This site on a DUF4280 domain-containing protein poses a mixed chemical problem. An exposed strand offers backbone hydrogen bonds amid greasy side chains, while histidines and arginines lie nearby. A 63-residue minibinder has to suit both kinds of surface.

Target sequence: MSENEFYIVRGAQMVCSCGSHKRRINLPESHGSYVNDKPMMNEGDYLFHVNVPHFGICTSPLNPSGETIYLIAENGQTISGKPCCPLQMGKWMQAKENAIVDGKPALTTVSRLVCGYQNNKGEQGSGDQQDKEGITFITNGQQDT

Starting binder: QYKKMPPSKKQLKAAERILEREIKKAKKEKKKKGGKGPVKKSVYIFFQKGDNFYYLKFDIYVN

Predicted structure:
């Protein structure tokens, strides 16, 4: 049942459609709601550098960064490119409205966050997950892995 | 600071190669601009450790 709609807790893994690496959602201070002693997330947990770390290299042509960053794997392999610097476009979407965590809807595995640099003209309409740009969850965080 | 998660030997060698390349680029940039003023450049190198990245900012200054 972990693939269905499940609540998100701190440490859940996320991916960005334009990002090179998956990351874990962070919560510096618990909202006071827990699943199996892990703090639950709500739709207000959408801030870059606080809740949502960068996803490494960004492939979006809309990303305005003129800088190049270097990512070096433990074995020395290196990739480079524009840094992930998500543009805030609002709170998490598709939070569970009837499940309230600290006054706001709880995040679930179907919740999505939109980065403003993923809004390419002409990339709408195929219906594939790849075409529905965003930051999405690949785990709920409730499992220890 | 470097104390939290030290890079591996392979990561350090890769970082050294990157920095040498970027220093050469900065020197070429200064000569191309006729030597006016110092060239300052920051290089951000991220070292992967498990699911995390730990970065160091290297400031290059060519006077």
């Amino acid at each position: 049942m972990s693939e269905n709609e499940f609540y998100i807790v701190r440490g859940a893994q996320m991916v960005c459609s334009c990002g090179s690496h998956k990351r874990r959602i962070n919560l510096p201070e618990s909202h006071g709601s827990y699943v199996n002693d892990k703090p639950m997330m709500n739709e207000g947990d959408y801030l870059f550098h606080v809740n949502v770390p960068h996803f490494g290299i960004c492939t979006s042509p809309l990303n305005p960064s003129g800088e190049t960053i270097y990512l070096i794997a433990e074995n020395g392999q290196t990739i480079s490119g524009k840094p992930c610097c998500p543009l805030q476009m609002g709170k998490w979407m598709q939070a569970k409205e009837n499940a309230i965590v600290d006054g706001k809807p709880a995040l679930t595995t179907v919740s999505r966050l939109v980065c403003g640099y993923q809004n390419n003209k002409g990339e709408q309409g195929s219906g594939d997950q790849q075409d529905k740009e965003g930051i999405t969850f690949i785990t709920n965080g409730q499992q220890d892995t | 600071q470097y104390k939290k998660m030290p890079p591996s030997k392979k990561q350090l060698k890769a970082a050294e190669r990157i920095l040498e390349r970027e220093i050469k680029k900065a020197k070429k940039e200064k000569k191309k601009k006729g030597g006016k003023g110092p060239v300052k450049k920051s290089v951000y190198i991220f070292f992967q450790k498990g699911d995390n990245f730990y970065y160091l900012k290297f400031d290059i200054y060519v006077n």

All structures and binding outcomes here are computer predictions, not measurements. Replacements are always in the binder, and target residues are labelled as such.

## Candidate 1

If the starting design acquires Q11V, which way does predicted binding move?

Result: Downward. In the helix, Q11 hydrogen-bonds to the backbone of target I72 and A73. Valine still touches target I72 and E74 but cannot make those bonds, and S8 also lets go of target E74. New contacts from Q48 and F53 apparently fail to compensate.

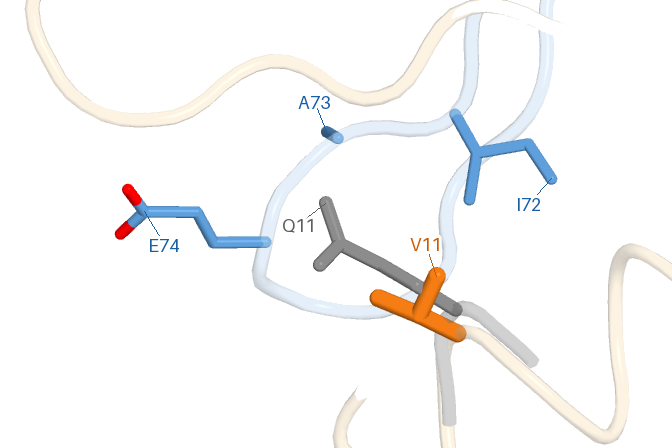
Q11V beside target I72, A73 and E74, with the old side chain gray, the new one orange and target residues blue. In every panel, a dashed line is a polar contact in that particular model; the description keeps to bonds found in a majority of the models.

## Candidate 2

Is the P6I variant predicted to bind more tightly or loosely than the running best?

Result: More tightly, so P6I is carried forward. Neither residue makes steady target contact from this loop. D51 gains a backbone hydrogen bond with target R23, but the contacts do not explain how.

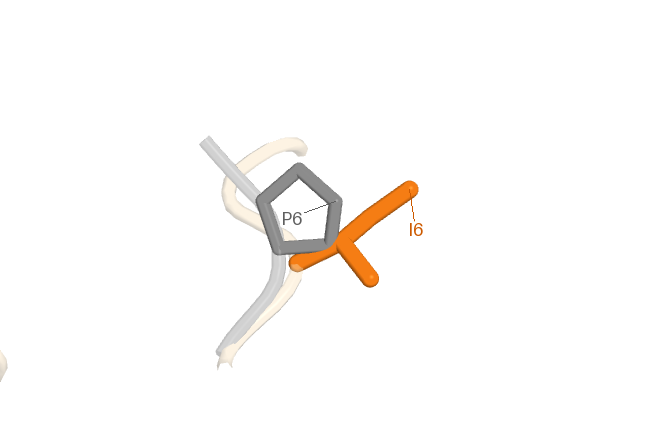
P6I, with no target residue close enough to draw.

## Candidate 3

Would E22L+Q48S hurt how the binder sticks?

Result: No, little change is predicted, and the running best stays. Leucine trades the helix's hydrogen bond to target Y70 for packing against it. In the first strand, serine keeps position 48's bond to target I72, which needs only backbone atoms.

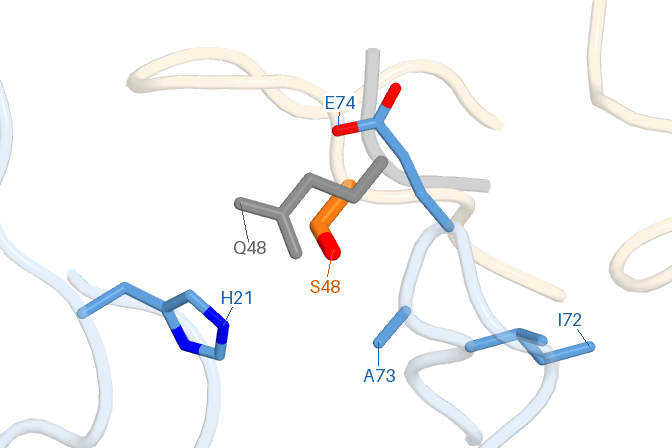
Q48S near target H21, I72, A73 and E74.

## Candidate 4

Would ordering F47Y+F53S give me a better binder?

Result: No, a far worse one is predicted. Tyrosine preserves the first strand's packing on target I72. In the second strand, F53 lies against target H21, R23, H54 and L71, a patch that small, polar serine hardly reaches. D51 also loses contacts with target R23 and R24.

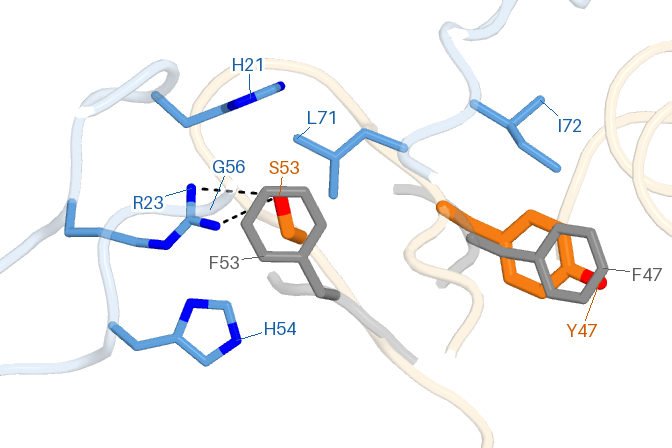
F47Y+F53S near target H21, R23, H54, L71 and I72.

## Candidate 5

Does S8V+F53H strengthen or weaken the complex?

Result: It weakens the modelled complex greatly. Valine lacks the hydroxyl with which loop residue S8 bonds to the backbone of target E74. Histidine keeps target H21 and L71 but loses R23 and H54, and binder D51 again sheds contacts. Either replacement could be responsible.

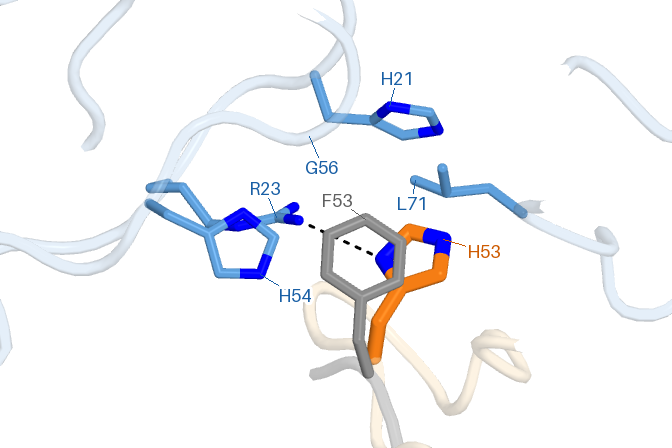
F53H near target H21, R23, H54 and L71.

## Candidate 6

If the running best acquires M5Y+F53L, where does predicted binding go?

Result: Upward, and both are kept. Loop position 5 makes no steady contact either way. Leucine covers the same patch as phenylalanine, while Q48 gains a hydrogen bond to target H21 and F46 reaches target H54. A smaller hydrophobic group may let its neighbors settle, though M5Y could contribute.

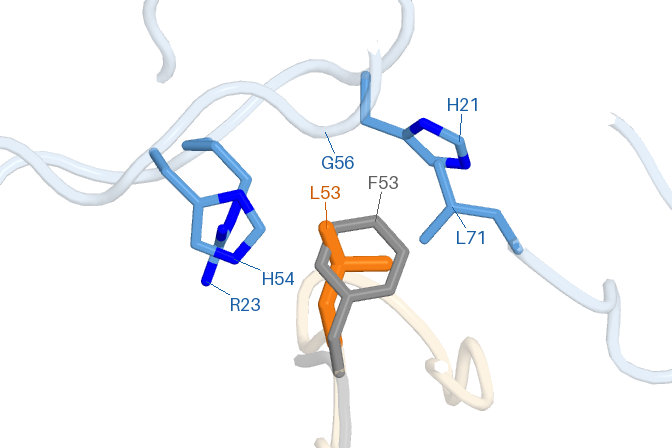
F53L near target H21, R23, H54 and L71.

## Candidate 7

Is the S8N+A15S variant a tighter or looser binder?

Result: Much looser, by prediction. Asparagine keeps the bond to the backbone of target E74, and helix position 15 only grazes target I72 before and after. The contacts leave this drop unexplained.

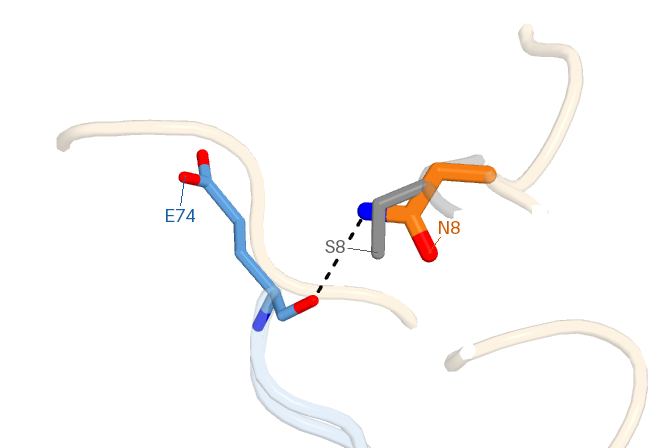
S8N beside target E74.

## Candidate 8

Would F47Y alone hurt binding?

Result: No real effect is predicted, and it is not kept. Both rings pack on target I72. This points to F53S as the likely trouble in candidate 4, although the background has since changed.

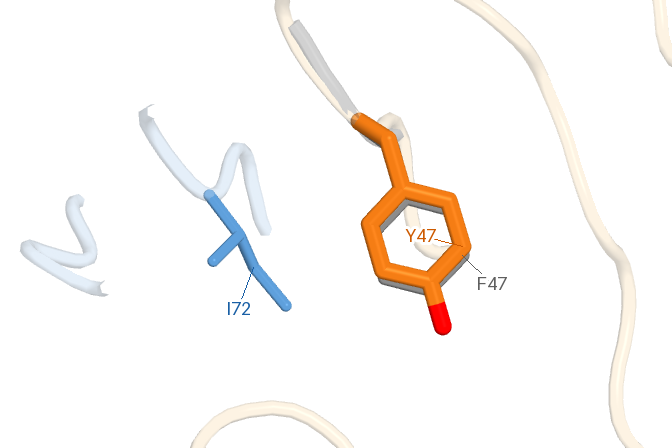
F47Y beside target I72.

## Candidate 9

Would ordering I45Y+F46W get me a better binder?

Result: No, the prediction is far worse, with no reliable bound arrangement. I45 normally packs on target I72, while F46 touches target H54, I69 and L71 and pairs its backbone with Y70 and I72. Larger rings may crowd this strand pairing.

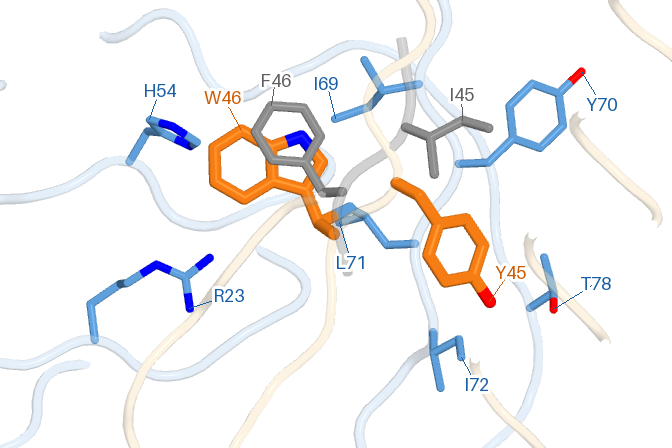
I45Y+F46W near target H54, I69, Y70, L71 and I72.

## Candidate 10

Does A15Q+I18E strengthen or weaken the complex?

Result: It weakens predicted binding sharply, leaving the binder's placement uncertain. I18 normally rests on target Y70 and I72. Burying a charge there is probably costly, and glutamine may be too large for A15's spot beside target I72.

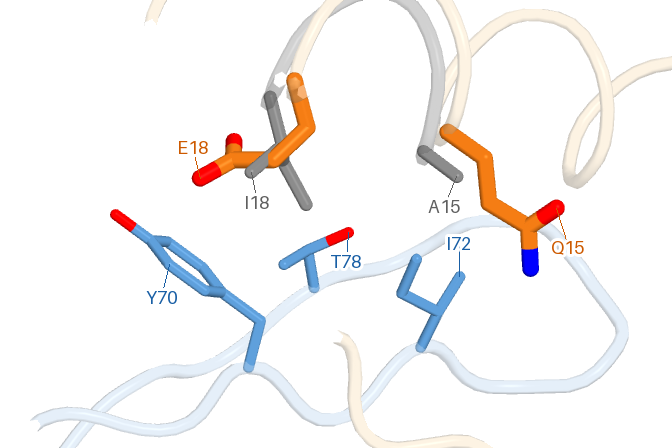
A15Q+I18E laid onto the earlier pose, near target Y70, I72 and T78.

## Candidate 11

With S8N alone, which way would predicted binding move?

Result: It stays about flat, so S8 remains. Both side chains hydrogen-bond to the backbone of target E74. Candidate 7's drop therefore implicates A15S, alone or in combination, perhaps because serine favors a helix less than alanine does.

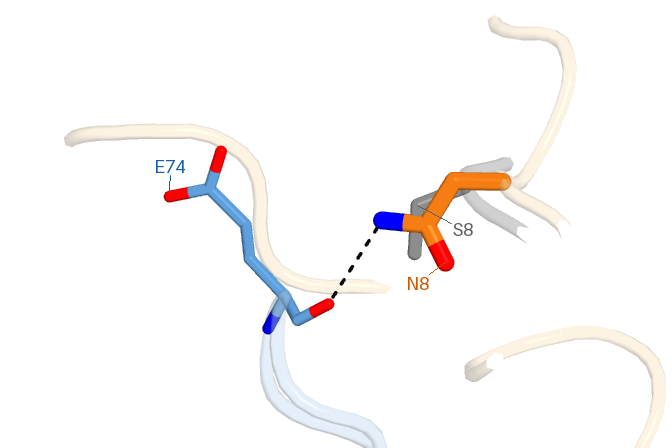
S8N beside target E74.

## Candidate 12

Does K49R+L53H make a tighter or looser binder?

Result: A far looser one is predicted. Arginine loses the first-strand salt bridge from K49 to target E74. Histidine hydrogen-bonds to target R23 but gives up packing on R23 and H54, and binder Q48 loses target H21. Both replacements shed contacts, so blame cannot be assigned.

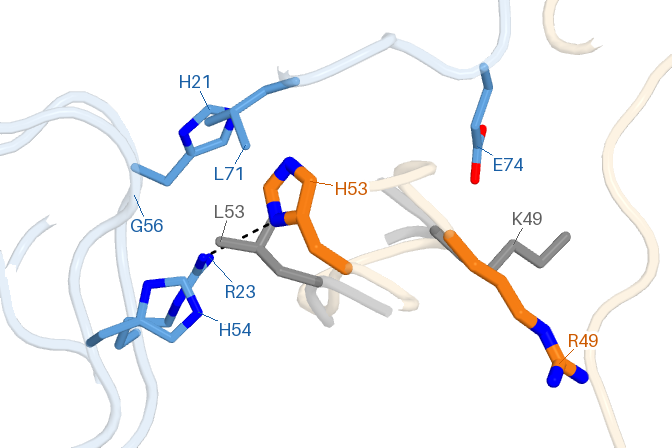
K49R+L53H near target H21, R23, H54, L71 and E74.

## Candidate 13

Would D51E hurt how the binder sticks?

Result: Yes, it is predicted to hurt badly. From the loop between the strands, glutamate keeps the hydrogen bond to target Q13 and the salt bridge to R24. It loses the backbone bond with target R23 and packing on R24. With charge unchanged, the extra length probably spoils a close fit.

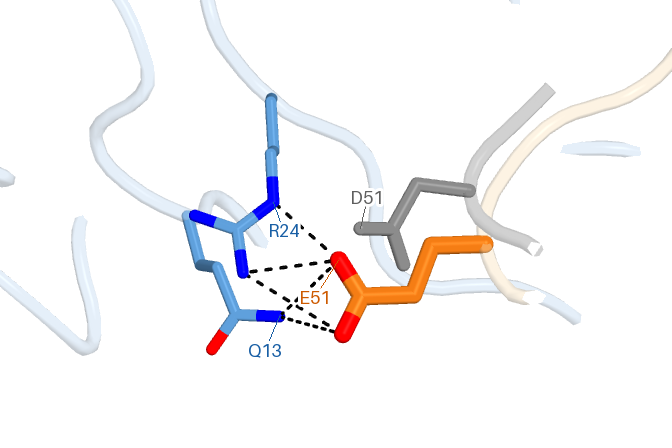
D51E beside target Q13 and R24.

## Candidate 14

Would I get a better binder by ordering I18Y+D51R?

Result: No, a much worse one is expected, and no dependable pose emerges. Arginine replaces the salt-bridge partner of target R24 with a like charge. Tyrosine may also crowd the helix against target Y70 and I72.

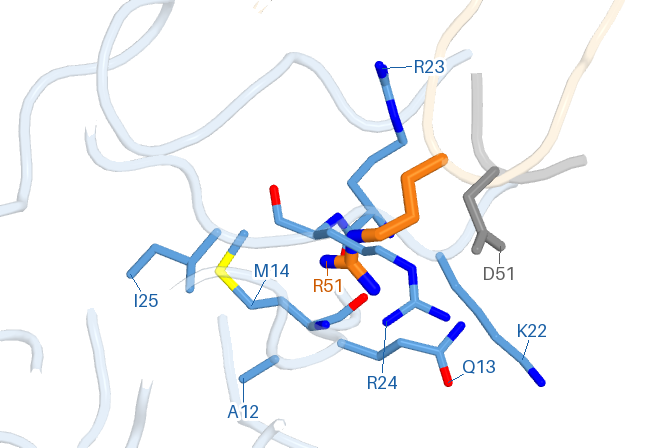
D51R laid onto the earlier pose, near target Q13, R23 and R24.

## Candidate 15

Does Y44K+L53V strengthen or weaken the complex?

Result: It weakens the modelled complex substantially. In the first strand, lysine keeps Y44's contacts with target I69 and Y70 and adds a salt bridge to E67. Valine, however, scarcely reaches target R23, H54 and L71. That lost packing plausibly outweighs the new charge pair.

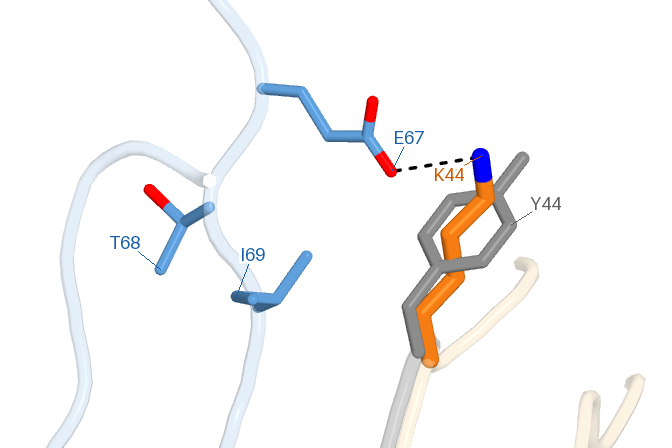
Y44K near target E67, T68 and I69.

## Candidate 16

If the running best acquires I18L+F46V, which way does predicted binding move?

Result: Upward, and both are carried forward. Leucine keeps target Y70 but leaves I72. Valine leaves target H54 but retains packing on I69 and L71 and the backbone pairing. Lost contacts do not explain a gain; valine's preference for strands and leucine's for helices might.

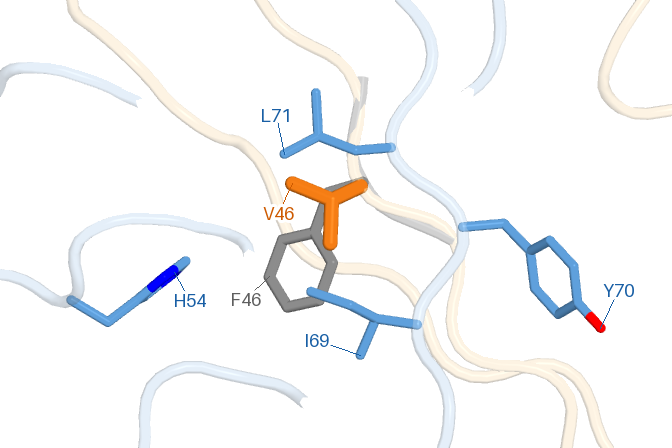
F46V near target H54, I69, Y70 and L71.

## Candidate 17

Relative to the running best, is V46Y tighter or looser?

Result: Looser, by prediction. Tyrosine keeps valine's contacts and regains target H54. Touching more is evidently not enough, and a compact side chain may sit better in this paired strand.

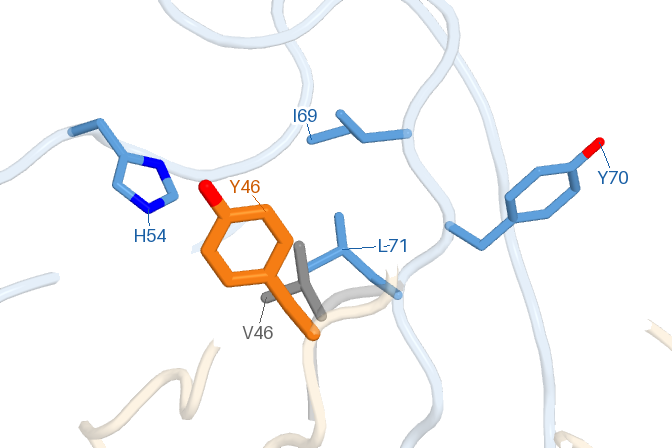
V46Y near target H54, I69, Y70 and L71.

## Candidate 18

Would L53F hurt binding?

Result: Yes, it is predicted to hurt. Phenylalanine adds target H54 and G56 to leucine's contacts, but Q48 stops packing on target H21. The ring may disturb that neighbor, which supports a role for leucine in candidate 6.

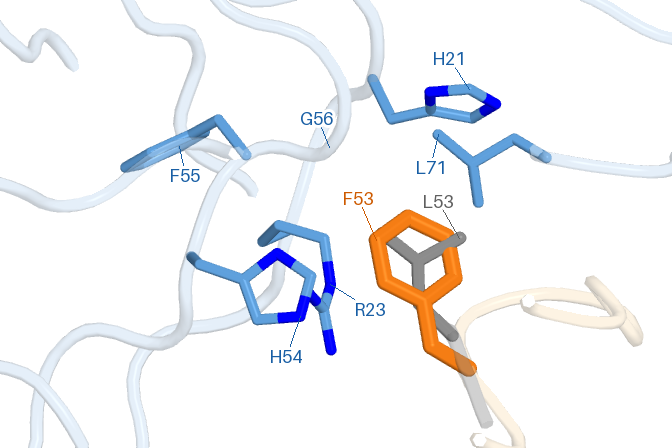
L53F near target H21, R23, H54, G56 and L71.

## Candidate 19

Would ordering A15P+E22Q give me a better binder?

Result: No, a far worse one is predicted, without a trustworthy pose. Glutamine could in principle keep E22's hydrogen bond to target Y70. Proline lacks the backbone NH that a helix needs, making A15P the likelier cause, though neither is tested alone.

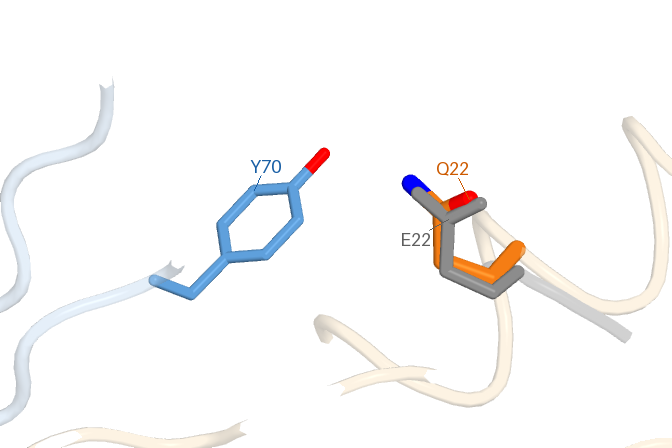
E22Q laid onto the earlier pose, beside target Y70.

## What this target wants

The overall best is candidate 16, carrying M5Y+P6I+I18L+F46V+F53L. It is predicted to bind far better than the start, with a confidently modelled interface.

Final binder: QYKKYIPSKKQLKAAERLLEREIKKAKKEKKKKGGKGPVKKSVYIVFQKGDNLYYLKFDIYVN

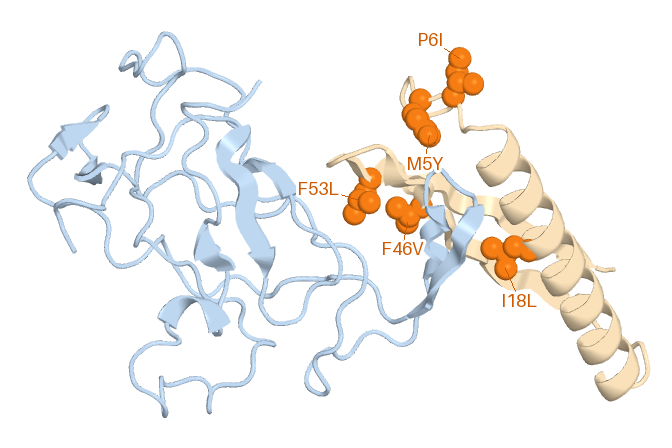
The final complex, with the target pale blue, the binder pale orange and changed side chains as orange spheres.

The predictions favor a binder strand whose backbone at 44, 46 and 48 pairs with target Y70 and I72. Position 46 does best with compact valine, while 47 accepts phenylalanine or tyrosine. At 53, leucine is favored against target H21, R23 and L71: phenylalanine does less well, and every variant with serine, histidine or valine fares far worse.

The favored helix has alanine at 15 and an aliphatic side chain at 18 against target Y70. Polar contacts surround this core, with Q11 bonding to the backbone of target I72 and A73, serine or asparagine at 8 to target E74, and short, acidic D51 to target R24.

The predictions discourage removing Q11's amide or lengthening D51. Less certainly, since these come in pairs, they argue against large rings at 45, charge or bulk at 18, a positive charge at 51 and proline within the helix.